# Replacements in a minibinder against uroporphyrinogen-III C-methyltransferase

Target, uroporphyrinogen-III C-methyltransferase from Gammaproteobacteria: MQITSFPAQPCIGAVYLVGAGPGDAELLTLKAYRLIQQADVILYDYLVSEDIRALFPATSEAVYVGKKCGAHSMNQAQICECISHHALQGKQVVRLKGGDPSVFARVAEEIAHLTELNIPFAIVPGITAASGCAAYSGIPLTHRDCAHGVRFVTAHFKHEDMQAQWTELAQGQDTIVFYMGSTRLHDIAAQLIEHGKAPSTPIAIIEQGTSAQQKTHIHTLAGIAALNEANNHYTLTGPALIIIGEVVNYRTIIDTALLQAPTQASIRKAQQRQYMSA

Starting binder, 63 residues: PFQPILDSFDTAPEGLRLITDLRAIVRRLERAGDYDGARRLRNATDDLESEIYEDFQLPGYYI

Here is the predicted structure of the unmutated complex.
């Protein structure tokens, strides 16, 4: 039997699992930006910033998968079915995820689904929150004298499942980065101290990292634990990243204006300063 | 089981603020020596937080 032809071309689109980065639209990779511009369908979650959503082409169908104005969210199985449904219609699908798809973003479930259906896919990395928040706050994540490694840890855990890990985290010298830890801030500080981490250990809390609304708070573990007694807690407007370790003491104050795209007002103001100083 | 609470707010920050307030109550119960009450509230708070993460499709959900 001679095989000399291919079957008729199936109308199957490709799926791109794309990291959107931590918020600043200029932290999109060039590849992510191109794929967003070429997409027929973009599925996105709560953590994809408004500035990134503003880049979606008018020709694409944008699908928000979280809760909105009384509408129920899509669970992970429904998200996977939505992705494959569009791909099987021949559409180019971008599943846009905050940060990096491989870092606390449930990408493995989407990969398994697409693999089972033989749908072609690729993963496009993004700037994970640890990297973006550290850079925009002037905190090194590693340092030759105090931190030879970095540990990314989810704060979304059952307390009994973490008991063995508290000792390991507290006794290590790695920088610890807690993702989504804002609701457990006092517990994190208390557990680390209880398991042997120095109470003087610095802790940074970064709200809305890499956005124009970023706020960086610096404390010690002891300071955070003491605030609990006055029923003090931060009023957080969204997800926050927590960086724990001596590296926080190496923080340099960043001129955040250098990180923002120029506006006409900011360009005129900078030119006026140069003129006045000349 | 948590649906009436989940229906009481429309944004992730509202839900996360509720969790923060509940954990502050857990800590007050512990300081007062009500360890059984603290444990029960902590467990319910952990379960509610998981529901909030799922409801808003927040990254970092791993329970």
């Amino acid at each position: 039997m001679q095989i000399t032809s291919f079957p008729a071309q199936p109308c199957i689109g490709a799926v791109y699992l794309v990291g959107a980065g931590p918020g600043d639209a200029e932290l999109l990779t060039l590849k992510a930006y191109r794929l967003i511009q070429q997409a027929d369908v973009i599925l996105y979650d709560y953590l994809v910033s408004e500035d990134i959503r503003a880049l979606f082409p008018a020709t694409s169908e944008a699908v928000y998968v979280g809760k909105k104005c009384g509408a129920h969210s899509m669970n992970q199985a429904q998200i996977c079915e939505c992705i494959s449904h569009h791909a099987l219609q021949g559409k180019q699908v971008v599943r846009l995820k905050g940060g990096d798809p491989s870092v606390f973003a449930r990408v493995a479930e989407e990969i398994a689904h697409l693999t089972e259906l033989n749908i072609p896919f690729a993963i496009v990395p993004g700037i994970t929150a640890a990297s973006g928040c550290a850079a925009y706050s002037g905190i090194p994540l590693t340092h030759r004298d105090c931190a030879h490694g970095v540990r990314f840890v989810t704060a979304h855990f059952k307390h009994e499942d973490m008991q063995a890990q508290w000792t390991e985290l507290a006794q290590g010298q790695d920088t610890i980065v807690f993702y989504m830890g804002s609701t457990r801030l006092h517990d994190i500080a208390a557990q680390l101290i209880e398991h042997g981490k120095a109470p003087s250990t610095p802790i940074a809390i970064i709200e809305q990292g890499t956005s124009a609304q970023q706020k960086t708070h610096i404390h010690t573990l002891a300071g955070i634990a003491a605030l609990n007694e006055a029923n003090n807690h931060y009023t957080l407007t969204g997800p926050a990243l927590i960086i724990i370790g001596e590296v926080v003491n190496y923080r340099t104050i960043i001129d955040t204006a250098l990180l923002q795209a120029p506006t006409q007002a900011s360009i005129r103001k900078a030119q006026q300063r140069q003129y006045m100083s000349a | 089981p948590f649906q009436p609470i989940l229906d009481s707010f429309d944004t992730a920050p509202e839900g996360l603020r509720l969790i923060t307030d509940l954990r502050a109550i857990v800590r007050r119960l512990e300081r007062a020596g009500d360890y059984d009450g603290a444990r029960r509230l902590r467990n319910a708070t952990d379960d509610l937080e998981s529901e909030i993460y799922e409801d808003f499709q927040l990254p970092g959900y791993y329970i």

The site was formed largely by target loops, including those bearing Tyr46, Lys67, His156 and Met180 to Arg184. The three-helix binder met them mainly with its second and third helices and its C-terminal tail, and served as the first lead. All structures and outcomes here were computed, and none was tested by experiment.

## Step 1: L6Q, R42N, L58V

These replacements were predicted to be severely damaging. The binder's Leu6 had made a backbone hydrogen bond to target Lys67, Arg42 had rested against target His159, and tail residue Leu58 against target Tyr46 and Met180. Shorter side chains at 42 and 58 may have fallen short of their partners, but the variant had no reliable binding mode to inspect.

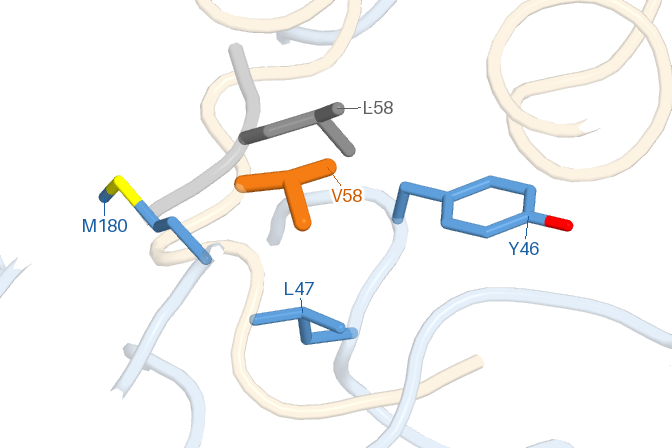
L58V near target Tyr46, Leu47 and Met180, with the old side chain gray, the new one orange and target residues blue. Dashes in these pictures mark polar contacts in a single prediction; the description keeps to bonds found in a majority of the models.

## Step 2: R23Q, R42G, D55H

The variant ranked far lower than the current lead and could not be placed with confidence. Binder Arg23 had hydrogen-bonded to the backbone of target Thr183, and Asp55 had formed a salt bridge with target Lys67. Glycine at 42 also removed the side chain facing target His159 and may have loosened helix 3. The effects could not be separated.

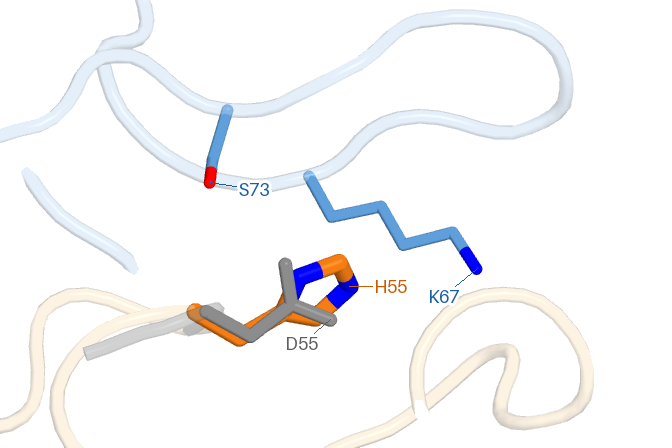
D55H beside target Lys67 and Ser73.

## Step 3: P13L, R27S

The modelled interface deteriorated. In helix 2, Leu13 kept proline's contact with target Thr237. Arg27 had reached target His186 and hydrogen-bonded to Asn228, whereas serine only grazed Asn228. That lost reach was a plausible cause, and a new contact between binder Ala24 and target His233 did not make up the difference.

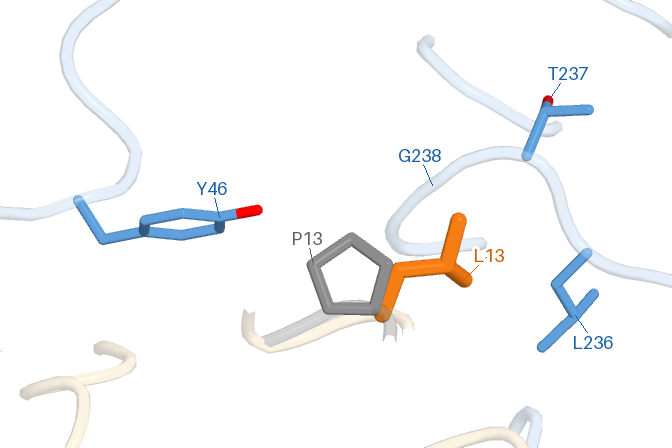
P13L with target Tyr46, Leu236, Thr237 and Gly238.

## Step 4: E49T, E54Q

Predicted affinity fell with this helix 3 pair. Glu49 had hydrogen-bonded to target Thr183 and formed a salt bridge with Arg184, and the short, neutral threonine did neither. Gln54 settled against target Asn75, which glutamate had only brushed. The loss at 49 seemed the likelier explanation, though it was not tested alone.

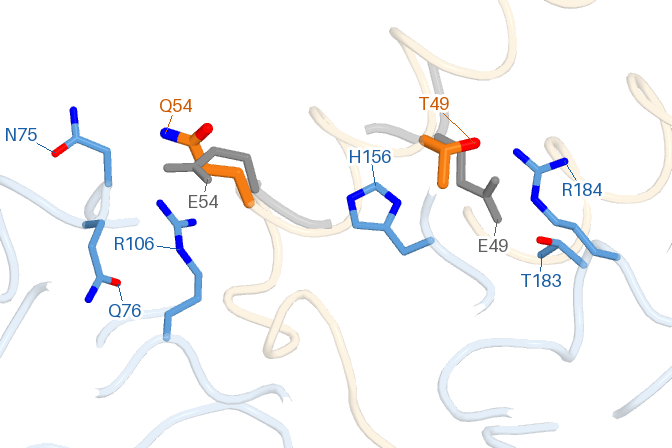
E54Q and E49T among target Asn75, Gln76, Arg106, His156, Thr183 and Arg184.

## Step 5: T20S, D46M, L58I

This combination ranked lower. Binder Met46 gave up aspartate's salt bridge to target Arg184 and lay against His156 and Phe157 instead. Ile58 kept target Tyr46 but lost Met180, while Ser20, like threonine, made only glancing contact. The new hydrophobic packing may have been a poor trade for a charge pair.

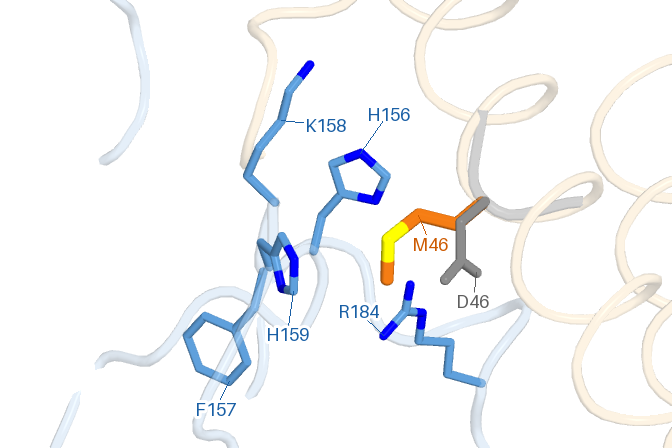
D46M with target His156 to His159 and Arg184.

## Step 6: T20L, D46N, Q57K

These changes were predicted to destabilize the complex greatly, and no dependable pose emerged. Binder Gln57 had fitted against target Val65, Gly66 and Ile79 and hydrogen-bonded to the Met74 backbone, a niche that may not suit a charged lysine. Asn46 also removed a charge opposite target Arg184, and Leu20 added bulk to helix 2.

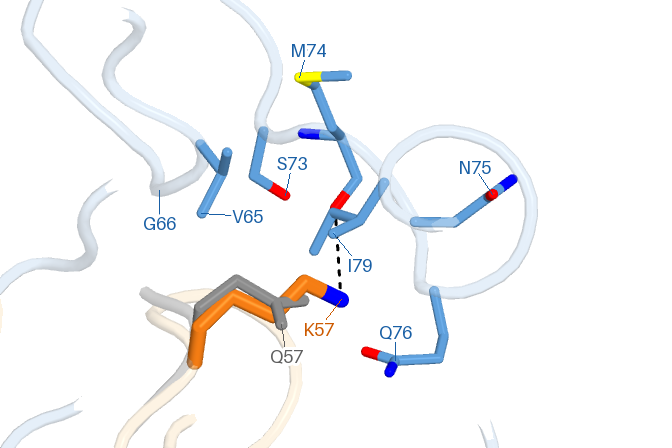
Q57K near target Val65, Gly66, Met74 and Ile79.

## Step 7: R23H, S50L

Predicted affinity dropped. Binder His23 eased the like-charge pairing with target Arg184 and hydrogen-bonded to it, but lost arginine's bond to the Thr183 backbone. In helix 3, leucine could not reproduce the hydrogen bond from Ser50 to target His156, although binder Glu49 picked one up. Either loss may have outweighed the relief of repulsion.

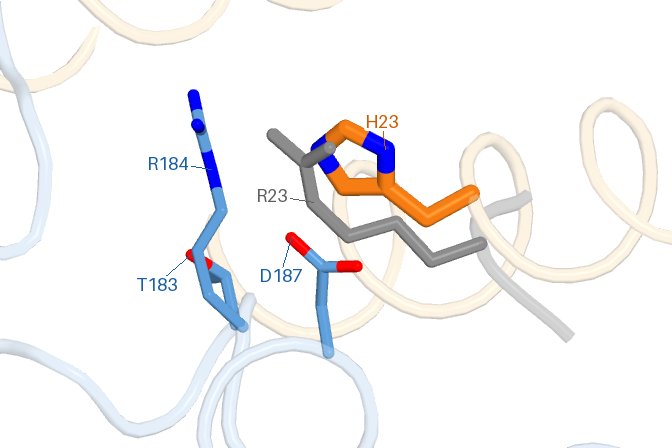
R23H with target Thr183, Arg184 and Asp187.

## Step 8: I19Y, P59I, G60F

The modelled interface deteriorated sharply, leaving no trustworthy arrangement. Binder Ile19 had touched target Thr183, and Pro59 had touched Leu47. Binder Gly60 had used its backbone to hydrogen-bond with target Phe104 and Thr154. Such a close approach may leave no room for a phenyl ring, though the other replacements could also have contributed.

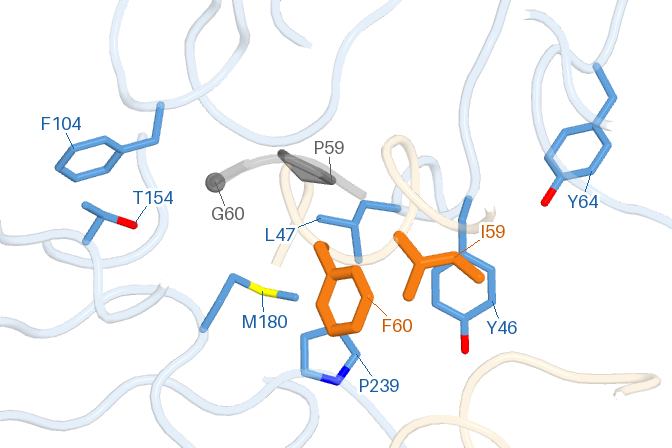
G60F and P59I, laid onto the earlier design's pose, near target Leu47, Phe104, Thr154 and Met180.

## Step 9: R28H, D55P

The pair ranked below the current lead. Binder Pro55 kept its backbone bond and packing with target Lys67 but lost the salt bridge and the bond to Ser73. Position 28 stayed marginal. Binder Arg27 and Ser50 also lost hydrogen bonds, so proline may have distorted the end of helix 3 and disturbed the wider fit.

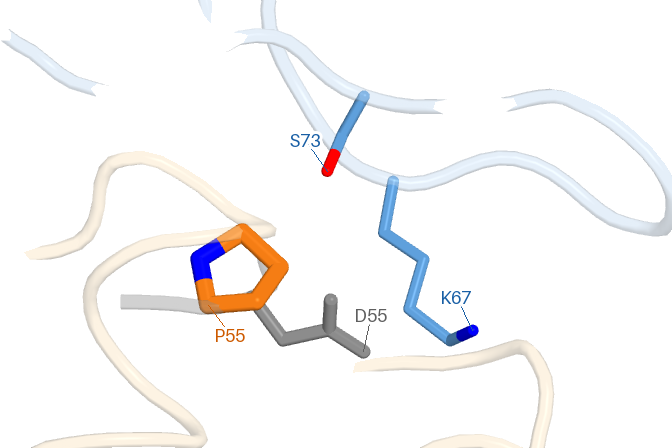
D55P next to target Lys67 and Ser73.

## Step 10: Y62G, I63F

Predicted affinity rose, and this variant became the current lead. Binder Tyr62 and Ile63 had lain against target Arg106 and Phe157, respectively. In a shifted pose, Gly62 made a backbone hydrogen bond with target Ala240, while Phe63 nestled against Tyr46, Gly238 and Pro239 and bonded through its backbone to Gly181 and Ser182.

Binder Pro59 moved from target Leu47 to Arg106. Glycine's flexibility may have let the tail seat its new aromatic ring, but neither replacement could be credited alone.

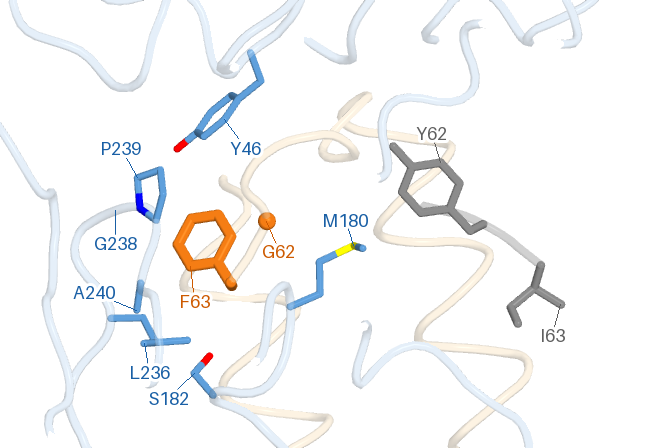
I63F and Y62G, with the old binder laid onto the new pose, near target Tyr46, Ser182, Gly238, Pro239 and Ala240.

## Step 11: D46E, F63Q

These replacements were predicted to be damaging. Binder Glu46 kept the salt bridge to target Arg184 and added contacts with Lys158 and His159, but Gln63 held no lasting contact. The pose shifted, and binder Glu49 lost its own bridge to Arg184. A polar amide was probably a poor substitute for the ring anchoring the tail.

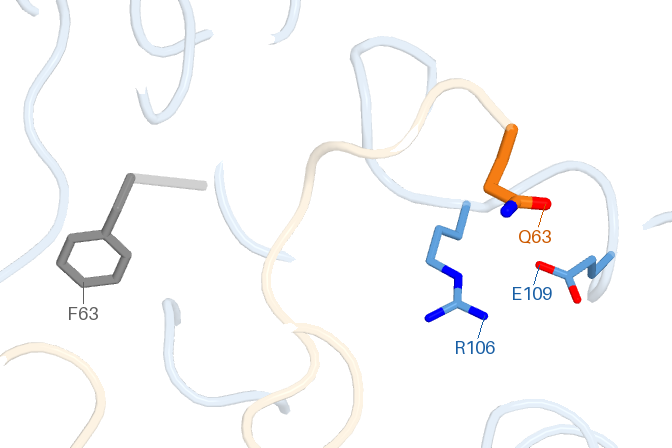
F63Q, with the old binder laid onto the new pose, shown with target Arg106 and Glu109.

## Step 12: I19N, T20Y, G62L

The design ranked much lower and found no convincing position on the target. Asn19 replaced a hydrophobic helix 2 contact with target Thr183, and Tyr20 put a large ring where threonine had skimmed Thr183 and Asn232. Leu62 may have obstructed the tail's backbone bond to target Ala240. Any of these could have been responsible.

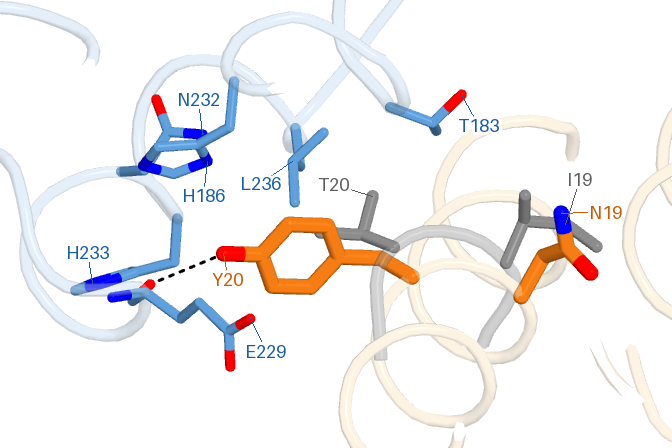
T20Y and I19N near target Thr183, His186, Asn232 and Leu236.

## Step 13: R39H, E49P, F63M

Predicted affinity fell steeply, with no credible complex to examine. Binder Arg39 had made no persistent contact. Pro49, however, removed the carboxylate that engaged target Thr183 and Arg184 and probably disrupted helix 3, while Met63 removed the ring beside target Tyr46 and Pro239. Whether methionine alone would have served remained unknown.

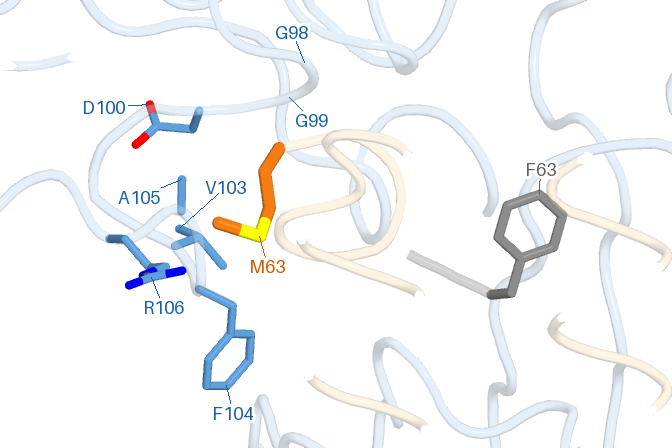
F63M, laid onto the earlier design's pose, with target Gly98 to Asp100 and Val103 to Arg106.

## Step 14: Q3E, P59Y

The modelled interface improved, and both replacements were carried forward. Binder Tyr59 kept proline's contact with target Arg106 and also reached His156, with both packing and a hydrogen bond. An aromatic ring with a hydroxyl suits such neighbors and was the likelier source of the gain, since Glu3 in helix 1 had no steady partner.

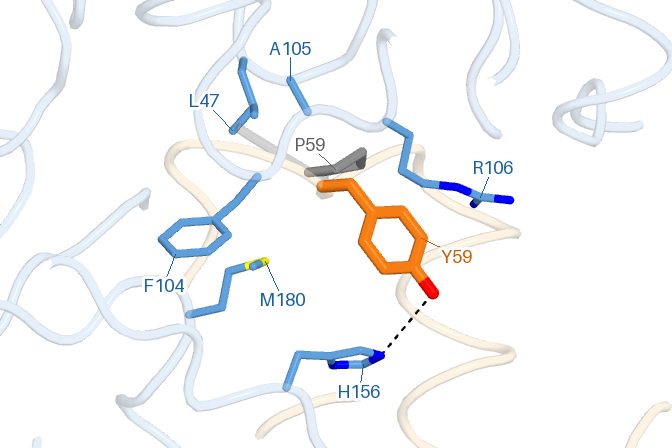
P59Y among target Leu47, Phe104, Arg106, His156 and Met180.

## Step 15: D7N, T20I

This pair was predicted to be tolerated, ranking about level with the current lead, and was not adopted. Binder Asn7 gained a hydrogen bond to target His72, and Ile20 traded threonine's contact with target His233 for Thr183 and Leu236. These gains may have been offset as binder Pro13 left target Thr237 and Arg27 lost a hydrogen bond to target His186.

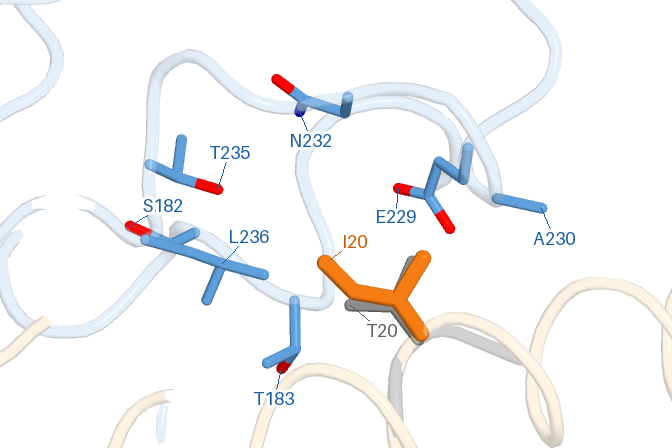
T20I near target Ser182, Thr183, Asn232 and Leu236.

## Step 16: D7N, L16I, D55A

The variant ranked higher and became the current lead. Binder Asn7 had no stable contact, and Ile16 touched target Thr183 as leucine had. Ala55 kept the backbone bond and packing with target Lys67 but gave up the salt bridge and the bonds to Ser73.

The contacts did not readily explain the gain, though alanine's preference for helices may have helped. The Lys67 salt bridge appeared dispensable here, making its loss an unlikely sole cause of the earlier results with histidine and proline at 55.

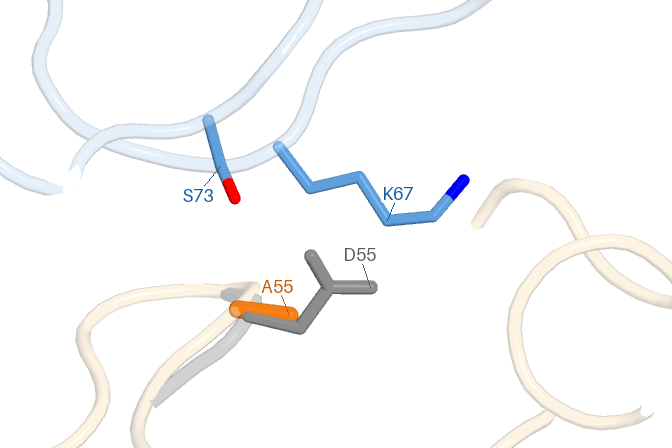
D55A alongside target Lys67 and Ser73.

## Step 17: D10Y, R31K, E54H

These replacements were predicted to destabilize the complex. Binder Tyr10 kept aspartate's contact with target Cys69, but Lys31 lost arginine's salt bridge to Glu229. Binder His54 lay against target Asn75 and Gln76 without glutamate's bridge to Arg106 or its bond to the Gln76 backbone. The lost charge pairs probably mattered, as may the loss of binder Gln57's bond to target Met74.

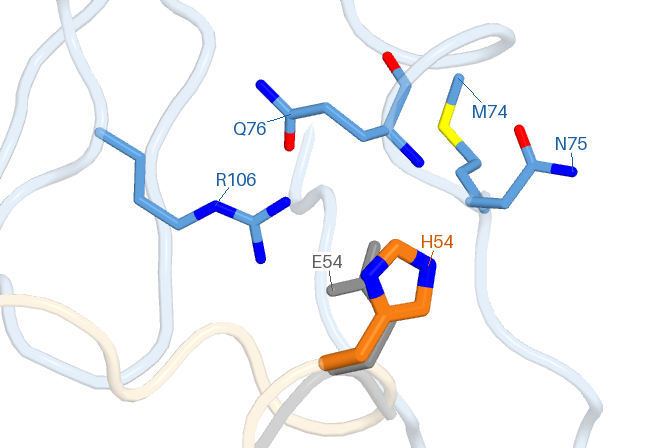
E54H with target Met74, Asn75, Gln76 and Arg106.

## What the predictions favor

The best design came from step 16 and carried Q3E, D7N, L16I, D55A, P59Y, Y62G and I63F. It ranked far above the start, with a confidently predicted interface.

Final binder: PFEPILNSFDTAPEGIRLITDLRAIVRRLERAGDYDGARRLRNATDDLESEIYEAFQLYGYGF

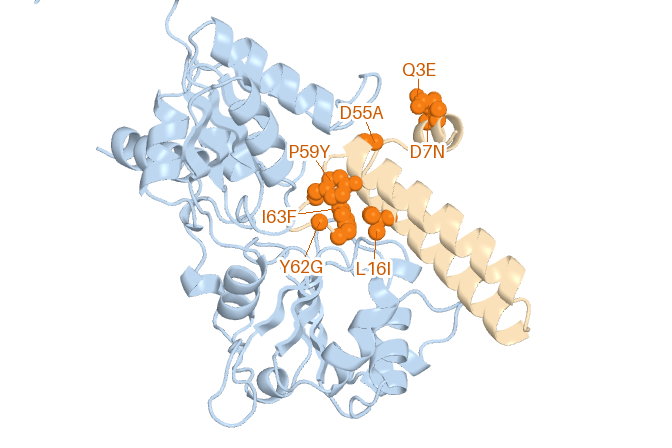
The whole final complex, with the target pale blue, the binder pale orange and side chains that differ from the start as orange spheres.

Because replacements came in groups, the preferences at single positions are inferences. The predictions favored a tail alternating aromatic residues with glycines. Binder Tyr59 met target Arg106 and His156, Tyr61 sat among Pro22, Leu47, Ala129, Cys133 and Pro239, and Phe63 lay by Tyr46 and Pro239. Between them, Gly60 and Gly62 made backbone bonds to target Phe104 and Ala240.

In helix 3, the predictions favored acids at 46 and 49 for target Arg184 and at 54 for Arg106, and a small hydroxyl at 50 for His156. Alanine sufficed at 55 beside target Lys67, followed by Gln57 for the Met74 backbone and Leu58 for Tyr46. Helix 2 was well served by hydrophobic residues at 16 and 19 against target Thr183, and by long arginines at 27 and 31 reaching His186 and Glu229.

The predictions argued against bulk at binder positions 60 and 62, giving up the ring at 63, proline in helix 3, and removing the acids that faced the target's arginines.